Q: How does a binder grip a surface where exposed hydrophobic side chains sit among charged ones? That is the problem posed by this target, a carrier domain-containing protein from a Planctomycetota bacterium.

Target sequence: MDVNDKDVREVFTEELGISEDQIVATLEYNTISEWDSIAHMRLIAALENKFDIMIDVDDVIEMSTFAIACDTVKKYVSEN

Starting minibinder, 86 residues: QNFFENLSEEEIEERAEELADLLTEKVERRIKGMSPEEFERYVDKIEEVMRRLLGNEKEFEVFEEKFKKKMKKLFYEFYFEGKYSQ

In silico complex, binder last:
Amino acid sequence: MDVNDKDVREVFTEELGISEDQIVATLEYNTISEWDSIAHMRLIAALENKFDIMIDVDDVIEMSTFAIACDTVKKYVSEN
Amino acid sequence: QNFFENLSEEEIEERAEELADLLTEKVERRIKGMSPEEFERYVDKIEEVMRRLLGNEKEFEVFEEKFKKKMKKLFYEFYFEGKYSQ
């Protein structure tokens, strides 16, 4: 499965309820009210389901920006 | 300044319950591949990560209580009752 940043961005818009133009590479966990701890865990679950991956708990806490989220998903998909 | 008191007690309970449910689902997806010892280490790791993720100490304490209860039930059901066995 090829990973496109667009596919990850779609998950972000759906789970966080924000517009695509808000999802810049540096968008960071807990700097907007829409991306808090609950939203973060929902986001992780949605990414795992969409890409059929299991994100390790260490990577959950490290996935602090949109850019890192994209890299994380790509890492796990490539390792399948 | 009450920045560490951003959440009402009711909000903390609701948030902690949802977080515990989400993490329980994550554990449930993985438990088939785990020994009892691996399960315990994985639960400990989740608690460590959540302590760092949740910056609010009271929220973490309530989360931990709910999560440990769910994990105790899951451990018993999977390893002793065989409800999740293959």
């Amino acid at each position: 499965m090829d990973v496109n940043d667009k596919d990850v961005r779609e998950v972000f818009t759906e789970e966080l309820g924000i517009s695509e133009d808000q999802i810049v590479a540096t968008l960071e966990y807990n700097t907007i009210s829409e991306w808090d701890s609950i939203a973060h865990m929902r986001l992780i679950a949605a990414l795992e389901n969409k890409f059929d991956i299991m994100i390790d708990v260490d990577d959950v806490i490290e996935m602090s920006t949109f850019a890192i989220a994209c890299d994380t998903v790509k890492k796990y998909v490539s390792e399948n | 300044q009450n920045f560490f008191e951003n959440l009402s007690e009711e909000e903390i309970e609701e948030r902690a319950e949802e977080l515990a449910d989400l993490l329980t689902e994550k554990v449930e997806r993985r438990i088939k591949g785990m020994s009892p010892e691996e399960f315990e280490r994985y639960v400990d790791k989740i608690e460590e990560v959540m302590r760092r993720l949740l910056g609010n100490e009271k929220e973490f304490e309530v989360f931990e209580e709910k999560f440990k209860k769910k994990m105790k039930k899951l451990f018993y059901e999977f390893y002793f009752e065989g409800k999740y066995s293959q």

A: It has to cover the greasy patch while giving nearby polar groups partners. The structures and binding effects described here may be plausible, but all are computed, not measured.

The binder's first helix lays Leu19, Leu22 and Leu23 against target Met41, with charged residues on either side. Its second helix covers target Val57 and Ile61, and ends its contacts with Leu53 against target Tyr29 and His40. Every mutation is in the binder, and the starting design is the first lead.

Q: Will leucine in place of Glu18, asparagine in place of Lys45 and aspartate in place of Val49 let the binder engage the target more strongly?

A: No, far less strongly, by prediction. Leu18 still touches target Ile38 but cannot keep the salt bridge to target Arg42. Asn45 gives up target Val57 and Asp58. Asp49 leaves target Val57 and brings a negative charge near target Glu62. Lost charge pairs and new repulsion probably add up.

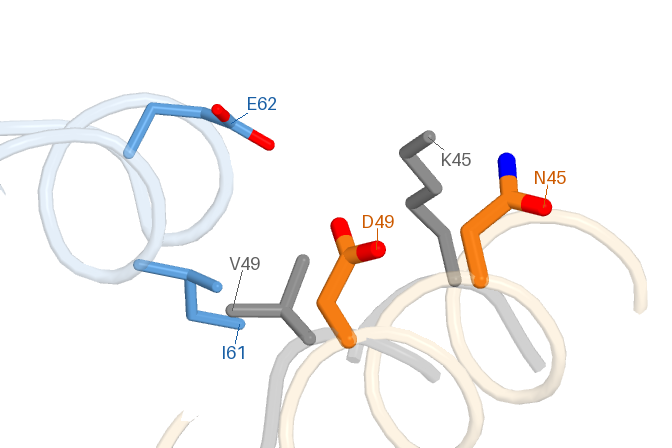
Aspartate in place of Val49 and asparagine in place of Lys45 near target Ile61 and Glu62, with the old binder laid onto the new pose, old side chains gray, new ones orange and target residues blue. The close-ups each come from a single predicted structure, whose polar contacts are dashed; the text follows the consensus of the predictions, so the two can differ.

Q: Is it bad news to put glutamate in place of Leu22, arginine in place of Lys26 and tryptophan in place of Arg52?

A: Yes, predicted binding suffers greatly, and no reliable bound arrangement emerges. In the lead, Leu22 covers target Met41, Lys26 pairs with target Glu48, and Arg52 rests on target Ile61. A carboxylate against methionine is a plausible culprit, but the mutations cannot be separated.

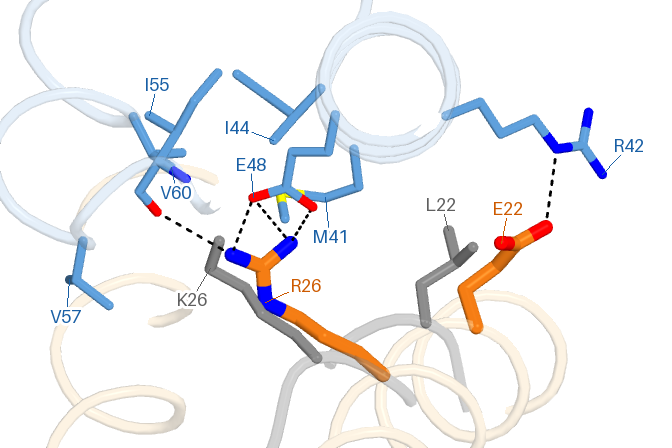
Arginine in place of Lys26 and glutamate in place of Leu22, with target Met41, Arg42 and Glu48.

Q: What's the likely effect of leucine in place of Ile46, tyrosine in place of Leu53 and aspartate in place of Glu59?

A: Likely a large loss in binding. Ile46 normally touches target Val57, Leu53 fits against target Tyr29, His40 and Ile61, and Glu59 only grazes target Ser37. The mutant's placement is too uncertain to show what replaces those contacts.

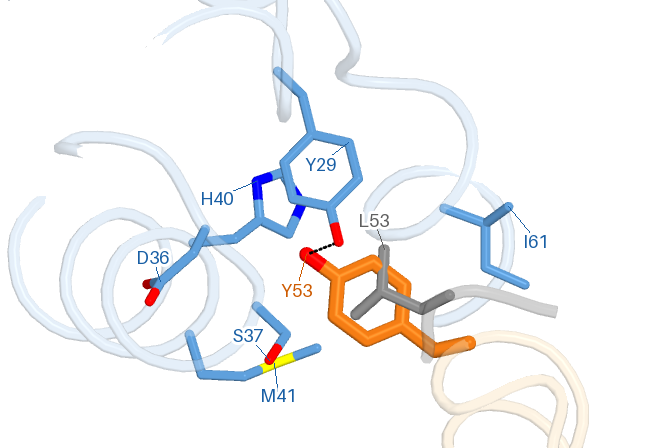
Tyrosine in place of Leu53, with target Tyr29, His40 and Ile61.

Q: With methionine in place of Leu23, tyrosine in place of Arg30 and tyrosine in place of Leu53, is the mutant a poorer binder than the current lead?

A: Yes, it is predicted to be much poorer. Met23 and Tyr30 keep their predecessors' contacts. Tyr53, however, trades target Ile61 for Ser37 and Met41 and loses the backbone hydrogen bond to target Tyr29. Binder Ile46 and Arg52 also disengage, suggesting that the larger ring displaces the second helix.

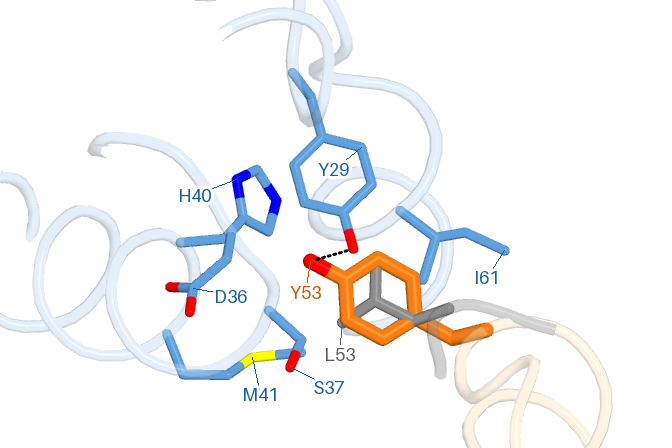
Tyrosine in place of Leu53, with target Tyr29, Ser37, His40, Met41 and Ile61.

Q: Will phenylalanine in place of Arg15, histidine in place of Glu18 and serine in place of Arg30 strengthen the interaction?

A: No, it is expected to weaken. Both new rings touch target Ile38, but the salt bridges to target Asp36 and Arg42 go, along with a hydrogen bond to target Ser37. Ser30 is too short to keep arginine's hydrogen bonds to the backbone of target Met54 and Ile55. Packing alone apparently cannot replace all these polar links.

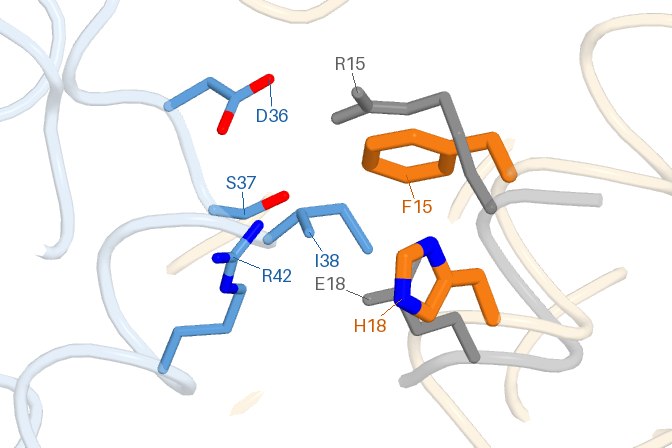
Phenylalanine in place of Arg15 and histidine in place of Glu18, with target Asp36, Ser37, Ile38 and Arg42.

Q: Does binding suffer with arginine in place of Lys26, tyrosine in place of Arg29 and alanine in place of Leu54?

A: Yes, heavily, in the prediction. Arg26 preserves lysine's links to target Glu48 and Ile55. Tyr29 keeps contact with target Met54 but drops a salt bridge to target Glu48 and a hydrogen bond to the target's backbone. Ala54 loses only a glancing contact, while binder Leu22 slips off target Met41. No single cause stands out.

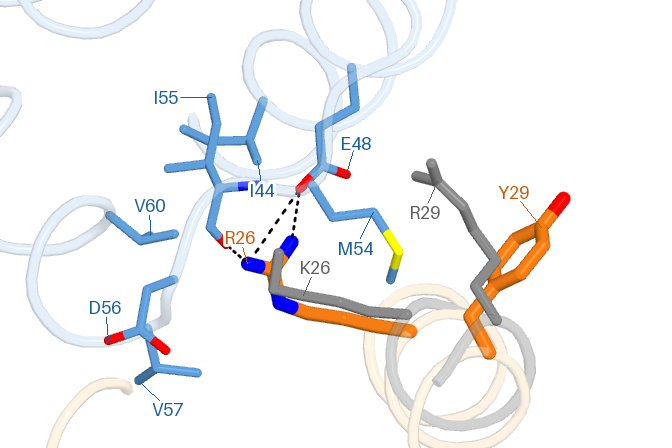
Arginine in place of Lys26 and tyrosine in place of Arg29, with target Glu48, Met54 and Ile55.

Q: What should we expect from lysine in place of Asn2, isoleucine in place of Phe3 and tyrosine in place of Leu7?

A: Likely a gain in binding, and this mutant becomes the current lead. None of the old residues, all in the binder's opening loop, holds the target steadily. Now Ile3 meets target Ser33 and Tyr7 brushes target Asp36, while Lys2 has no stable partner in this model. The loop may extend the interface, though such sparse contacts explain little.

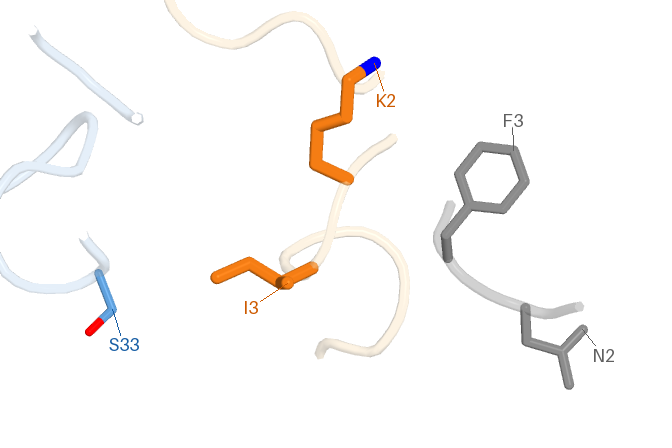
Isoleucine in place of Phe3 and lysine in place of Asn2 near target Ser33, with the old binder laid onto the new pose.

Q: Is the mutant with tyrosine in place of Lys26 a poorer binder than the current lead?

A: No, it is a better binder by prediction, and it takes over as lead with the loop mutations retained. Lysine's salt bridge to target Glu48 goes, but the ring packs against target Ile44, Val57 and Val60, and tyrosine hydrogen-bonds to the backbone of target Ile55 and Val57. Binder Arg30 now pairs with target Glu48. Tyrosine seems to suit a hydrophobic hollow lined with exposed backbone.

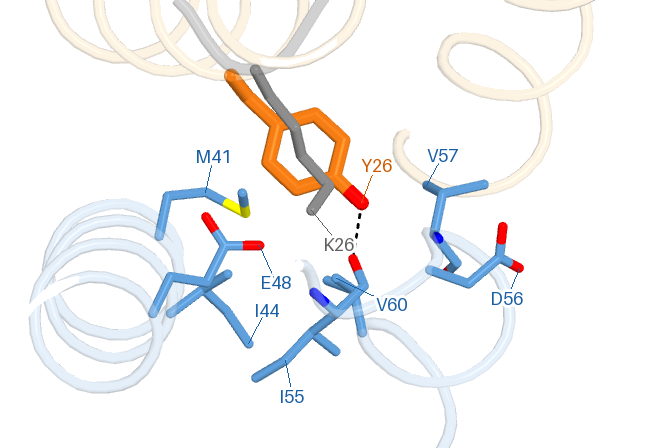
Tyrosine in place of Lys26, with target Ile44, Glu48, Ile55, Val57 and Val60.

Q: Will leucine in place of Arg30 give a firmer hold on the target?

A: No, the predicted hold is far weaker. Leucine still touches target Met54 but cannot bond to target Glu48 or the Ile55 backbone. Binder Tyr26 also loses its packing against target Ile44, Val57 and Val60. A polar link at position 30 may help keep that ring seated, one helical turn away.

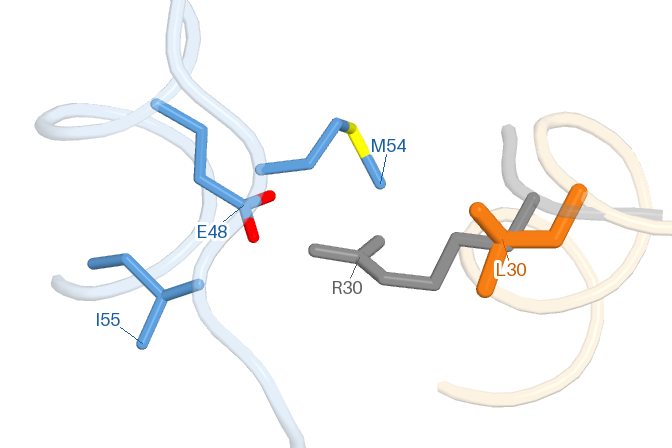
Leucine in place of Arg30, with target Glu48, Met54 and Ile55.

Q: Is histidine in place of Arg30 bad news for binding?

A: No, the prediction is neutral, and the lead keeps arginine. Histidine hydrogen-bonds to target Glu48 and packs against target Met54 and Ile55, while binder Tyr26 stays seated. Set beside leucine, this suggests that a hydrogen bond can do the job without a full salt bridge.

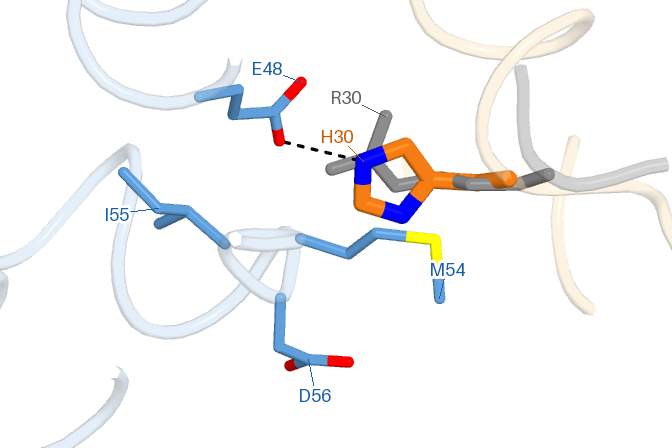
Histidine in place of Arg30, with target Glu48, Met54 and Ile55.

Q: What's the likely effect of glutamine in place of Tyr26?

A: Likely a large loss in binding. Glutamine only skims target Met41, Ile44 and Glu48, keeping neither tyrosine's packing nor its hydrogen bonds to the target's backbone. A polar tip evidently isn't enough, and the broad ring probably both fills the hollow and positions the hydroxyl.

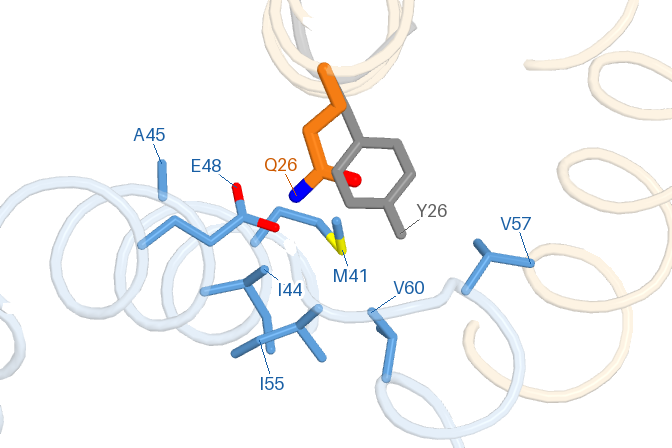
Glutamine in place of Tyr26, with target Met41, Ile44, Glu48, Val57 and Val60.

Q: Do alanine in place of Ile3, lysine in place of Tyr26 and valine in place of Ile46 make a poorer binder?

A: Yes, a poorer one, as modelled. Ala3 loses the contacts that Ile3 makes in the current lead, with target Thr31 and Ile32. Lys26 regains target Glu48 but abandons target Ile44 and Val60, and binder Arg30 loses its salt bridge. Position 46 hardly touches the target either way. The result fits the earlier advantage of tyrosine over lysine, though the loop may contribute.

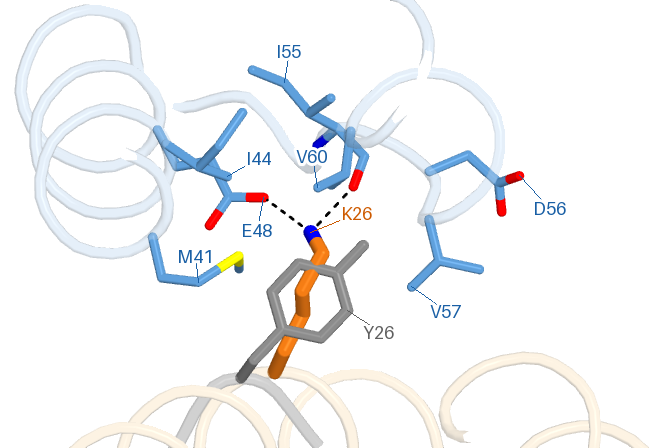
Lysine in place of Tyr26, with target Ile44, Glu48, Ile55, Val57 and Val60.

Q: Will methionine in place of Glu18 let the binder engage more strongly?

A: No, about as strongly, by prediction, so the lead stands. Methionine keeps the contact with target Ile38 and gives up the salt bridge to target Arg42. That pair seems dispensable, perhaps because water competes for both charges.

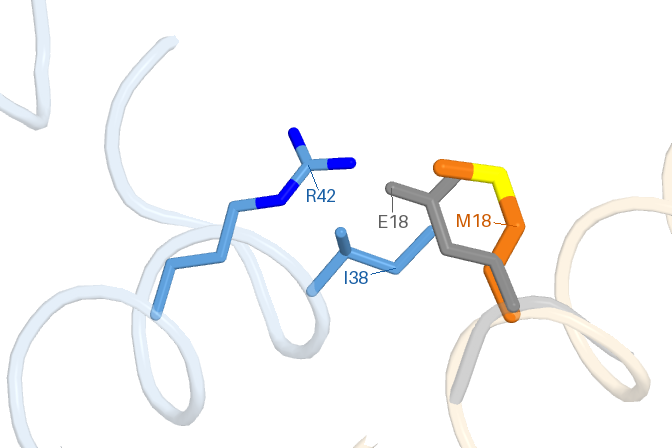
Methionine in place of Glu18, with target Ile38 and Arg42.

Q: Is it bad for binding to have valine in place of Arg15, leucine in place of Arg30 and methionine in place of Leu53?

A: Yes, predicted binding falls steeply, with no trustworthy pose to inspect. The mutations remove the arginines that pair with target Asp36 and Glu48, and alter the side chain lying against target Tyr29, His40 and Ile61. Leu30 is very costly by itself, so this says little about the other two.

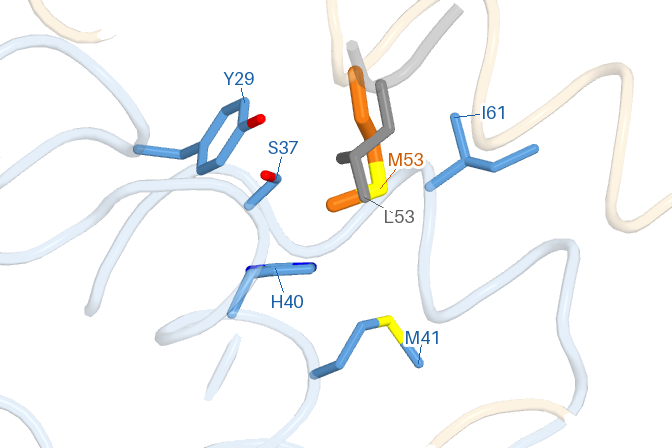
Methionine in place of Leu53, with target Tyr29, His40 and Ile61.

Q: What is likely to follow from phenylalanine in place of Tyr42, glutamate in place of Arg52 and serine in place of Leu53?

A: Likely a large drop in binding. Phe42 loses a faint contact with target Val57, and Glu52 leaves target Ile61. Ser53 hydrogen-bonds to target Tyr29 and Ser37 but lacks leucine's packing, and binder Val49 comes away from target Val57. The new hydrogen bonds probably cannot repay so much uncovered hydrophobic surface.

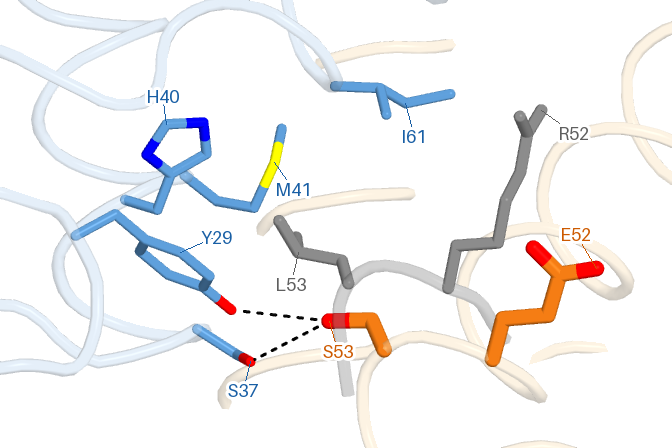
Serine in place of Leu53 and glutamate in place of Arg52, with target Tyr29, Ser37, His40 and Ile61.

Q: Is the mutant with proline in place of Arg29 a poorer binder than the current lead?

A: No, it is predicted to be equivalent, and the lead is unchanged. Proline drops the salt bridge to target Glu48 and merely brushes target Met54. Binder Arg30 still pairs with that glutamate, which may make Arg29 redundant. Proline often disrupts helices, but no binding penalty shows here.

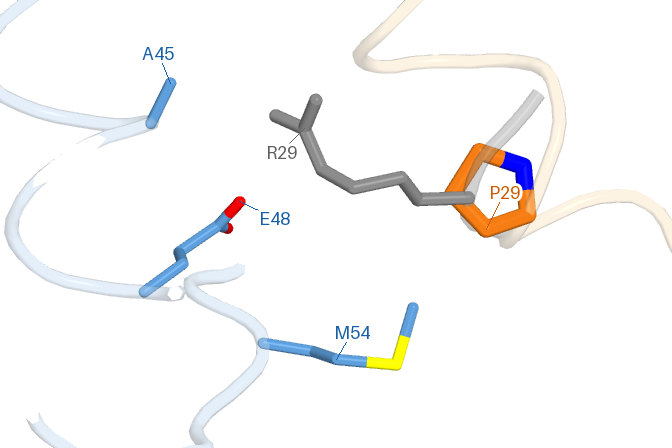
Proline in place of Arg29, with target Ala45, Glu48 and Met54.

Q: Will phenylalanine in place of Leu23, tyrosine in place of Arg30 and tryptophan in place of Leu53 tighten binding?

A: No, modelled binding is far weaker. Phe23 stays on target Met41, and Trp53 keeps leucine's packing partners but loses the backbone hydrogen bond to target Tyr29. Tyr30 shifts to target Asp56, leaving target Glu48, Met54 and Ile55. Binder Tyr26 also loses its hydrogen bond to target Val57. The extra bulk seems to come at the expense of polar anchoring.

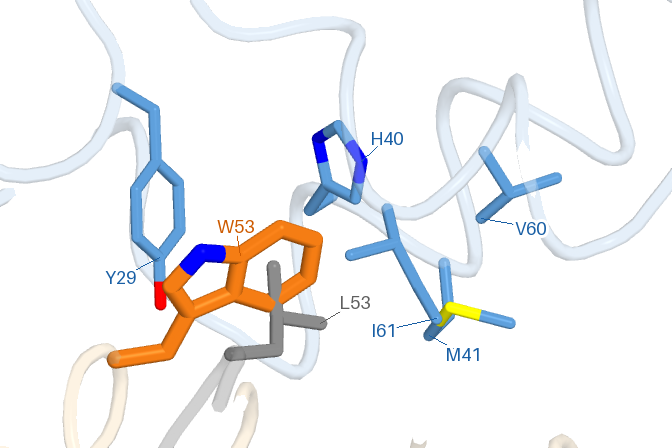
Tryptophan in place of Leu53, with target Tyr29, His40 and Ile61.

Q: Does asparagine in place of Val49 spell trouble for binding?

A: No, it is expected to be neutral, and valine stays. Asparagine keeps the packing against target Val57 and Ile61 and adds a hydrogen bond to target Asp58, which may offset the cost of shielding its amide from water. Unlike the earlier aspartate, it brings no negative charge to this acidic edge.

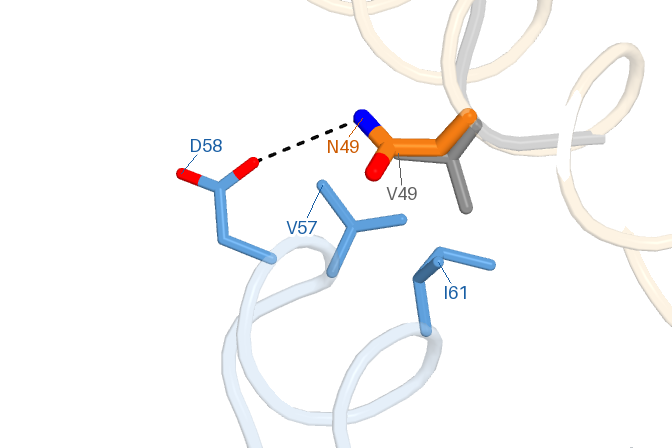
Asparagine in place of Val49, with target Val57, Asp58 and Ile61.

Q: What's the likely effect of glutamate in place of Lys2, histidine in place of Arg30 and lysine in place of Glu37?

A: Likely no real change, so the lead stays. In the current lead's model, Lys2 pairs with target Glu28 and touches target Asn30, and Glu2 does neither. His30 again hydrogen-bonds to target Glu48, while binder position 37 has no steady contact before or after. The loop's salt bridge therefore looks optional.

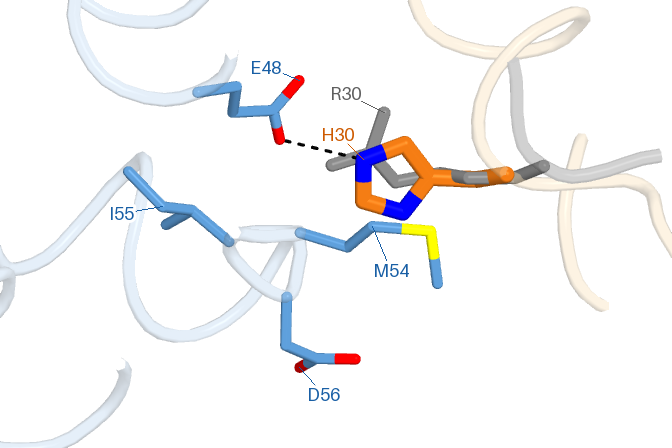
Histidine in place of Arg30, with target Glu48, Met54 and Ile55.

Q: Which design comes out best overall?

A: The one with lysine in place of Asn2, isoleucine in place of Phe3, tyrosine in place of Leu7 and tyrosine in place of Lys26. It is predicted to bind far better than the starting design, and its interface is modelled with confidence.

Final sequence: QKIFENYSEEEIEERAEELADLLTEYVERRIKGMSPEEFERYVDKIEEVMRRLLGNEKEFEVFEEKFKKKMKKLFYEFYFEGKYSQ

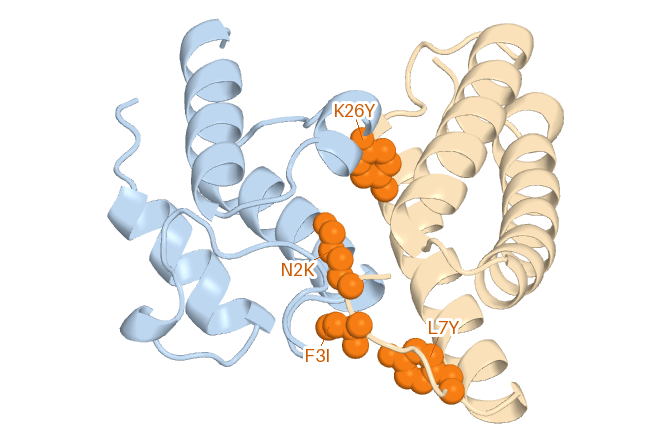
The whole final complex, with the target pale blue, the binder pale orange and the side chains that differ from the start as orange spheres.

Q: What does this target want from a binder?

A: The predictions most clearly favor tyrosine at binder position 26, covering target Ile44, Val57 and Val60 while hydrogen-bonding to the backbone. Beside it, position 30 does best with arginine or histidine reaching target Glu48. Glutamine at 26 and leucine at 30 are each very costly.

They also favor keeping the binder's leucines at 19, 22 and 23 over target Ile38 and Met41, Leu53 against target Tyr29, His40 and Ile61, and Arg15 paired with target Asp36. That evidence is less direct, since Leu19 is never varied and the others change only alongside further mutations. The remodelled opening loop helps as a group.

There is room for methionine at binder position 18, proline at 29 or asparagine at 49. Negative charges at 22, 49 or 52, and aromatic rings or serine at 53, appear only in combinations predicted to bind much worse, so they are best avoided.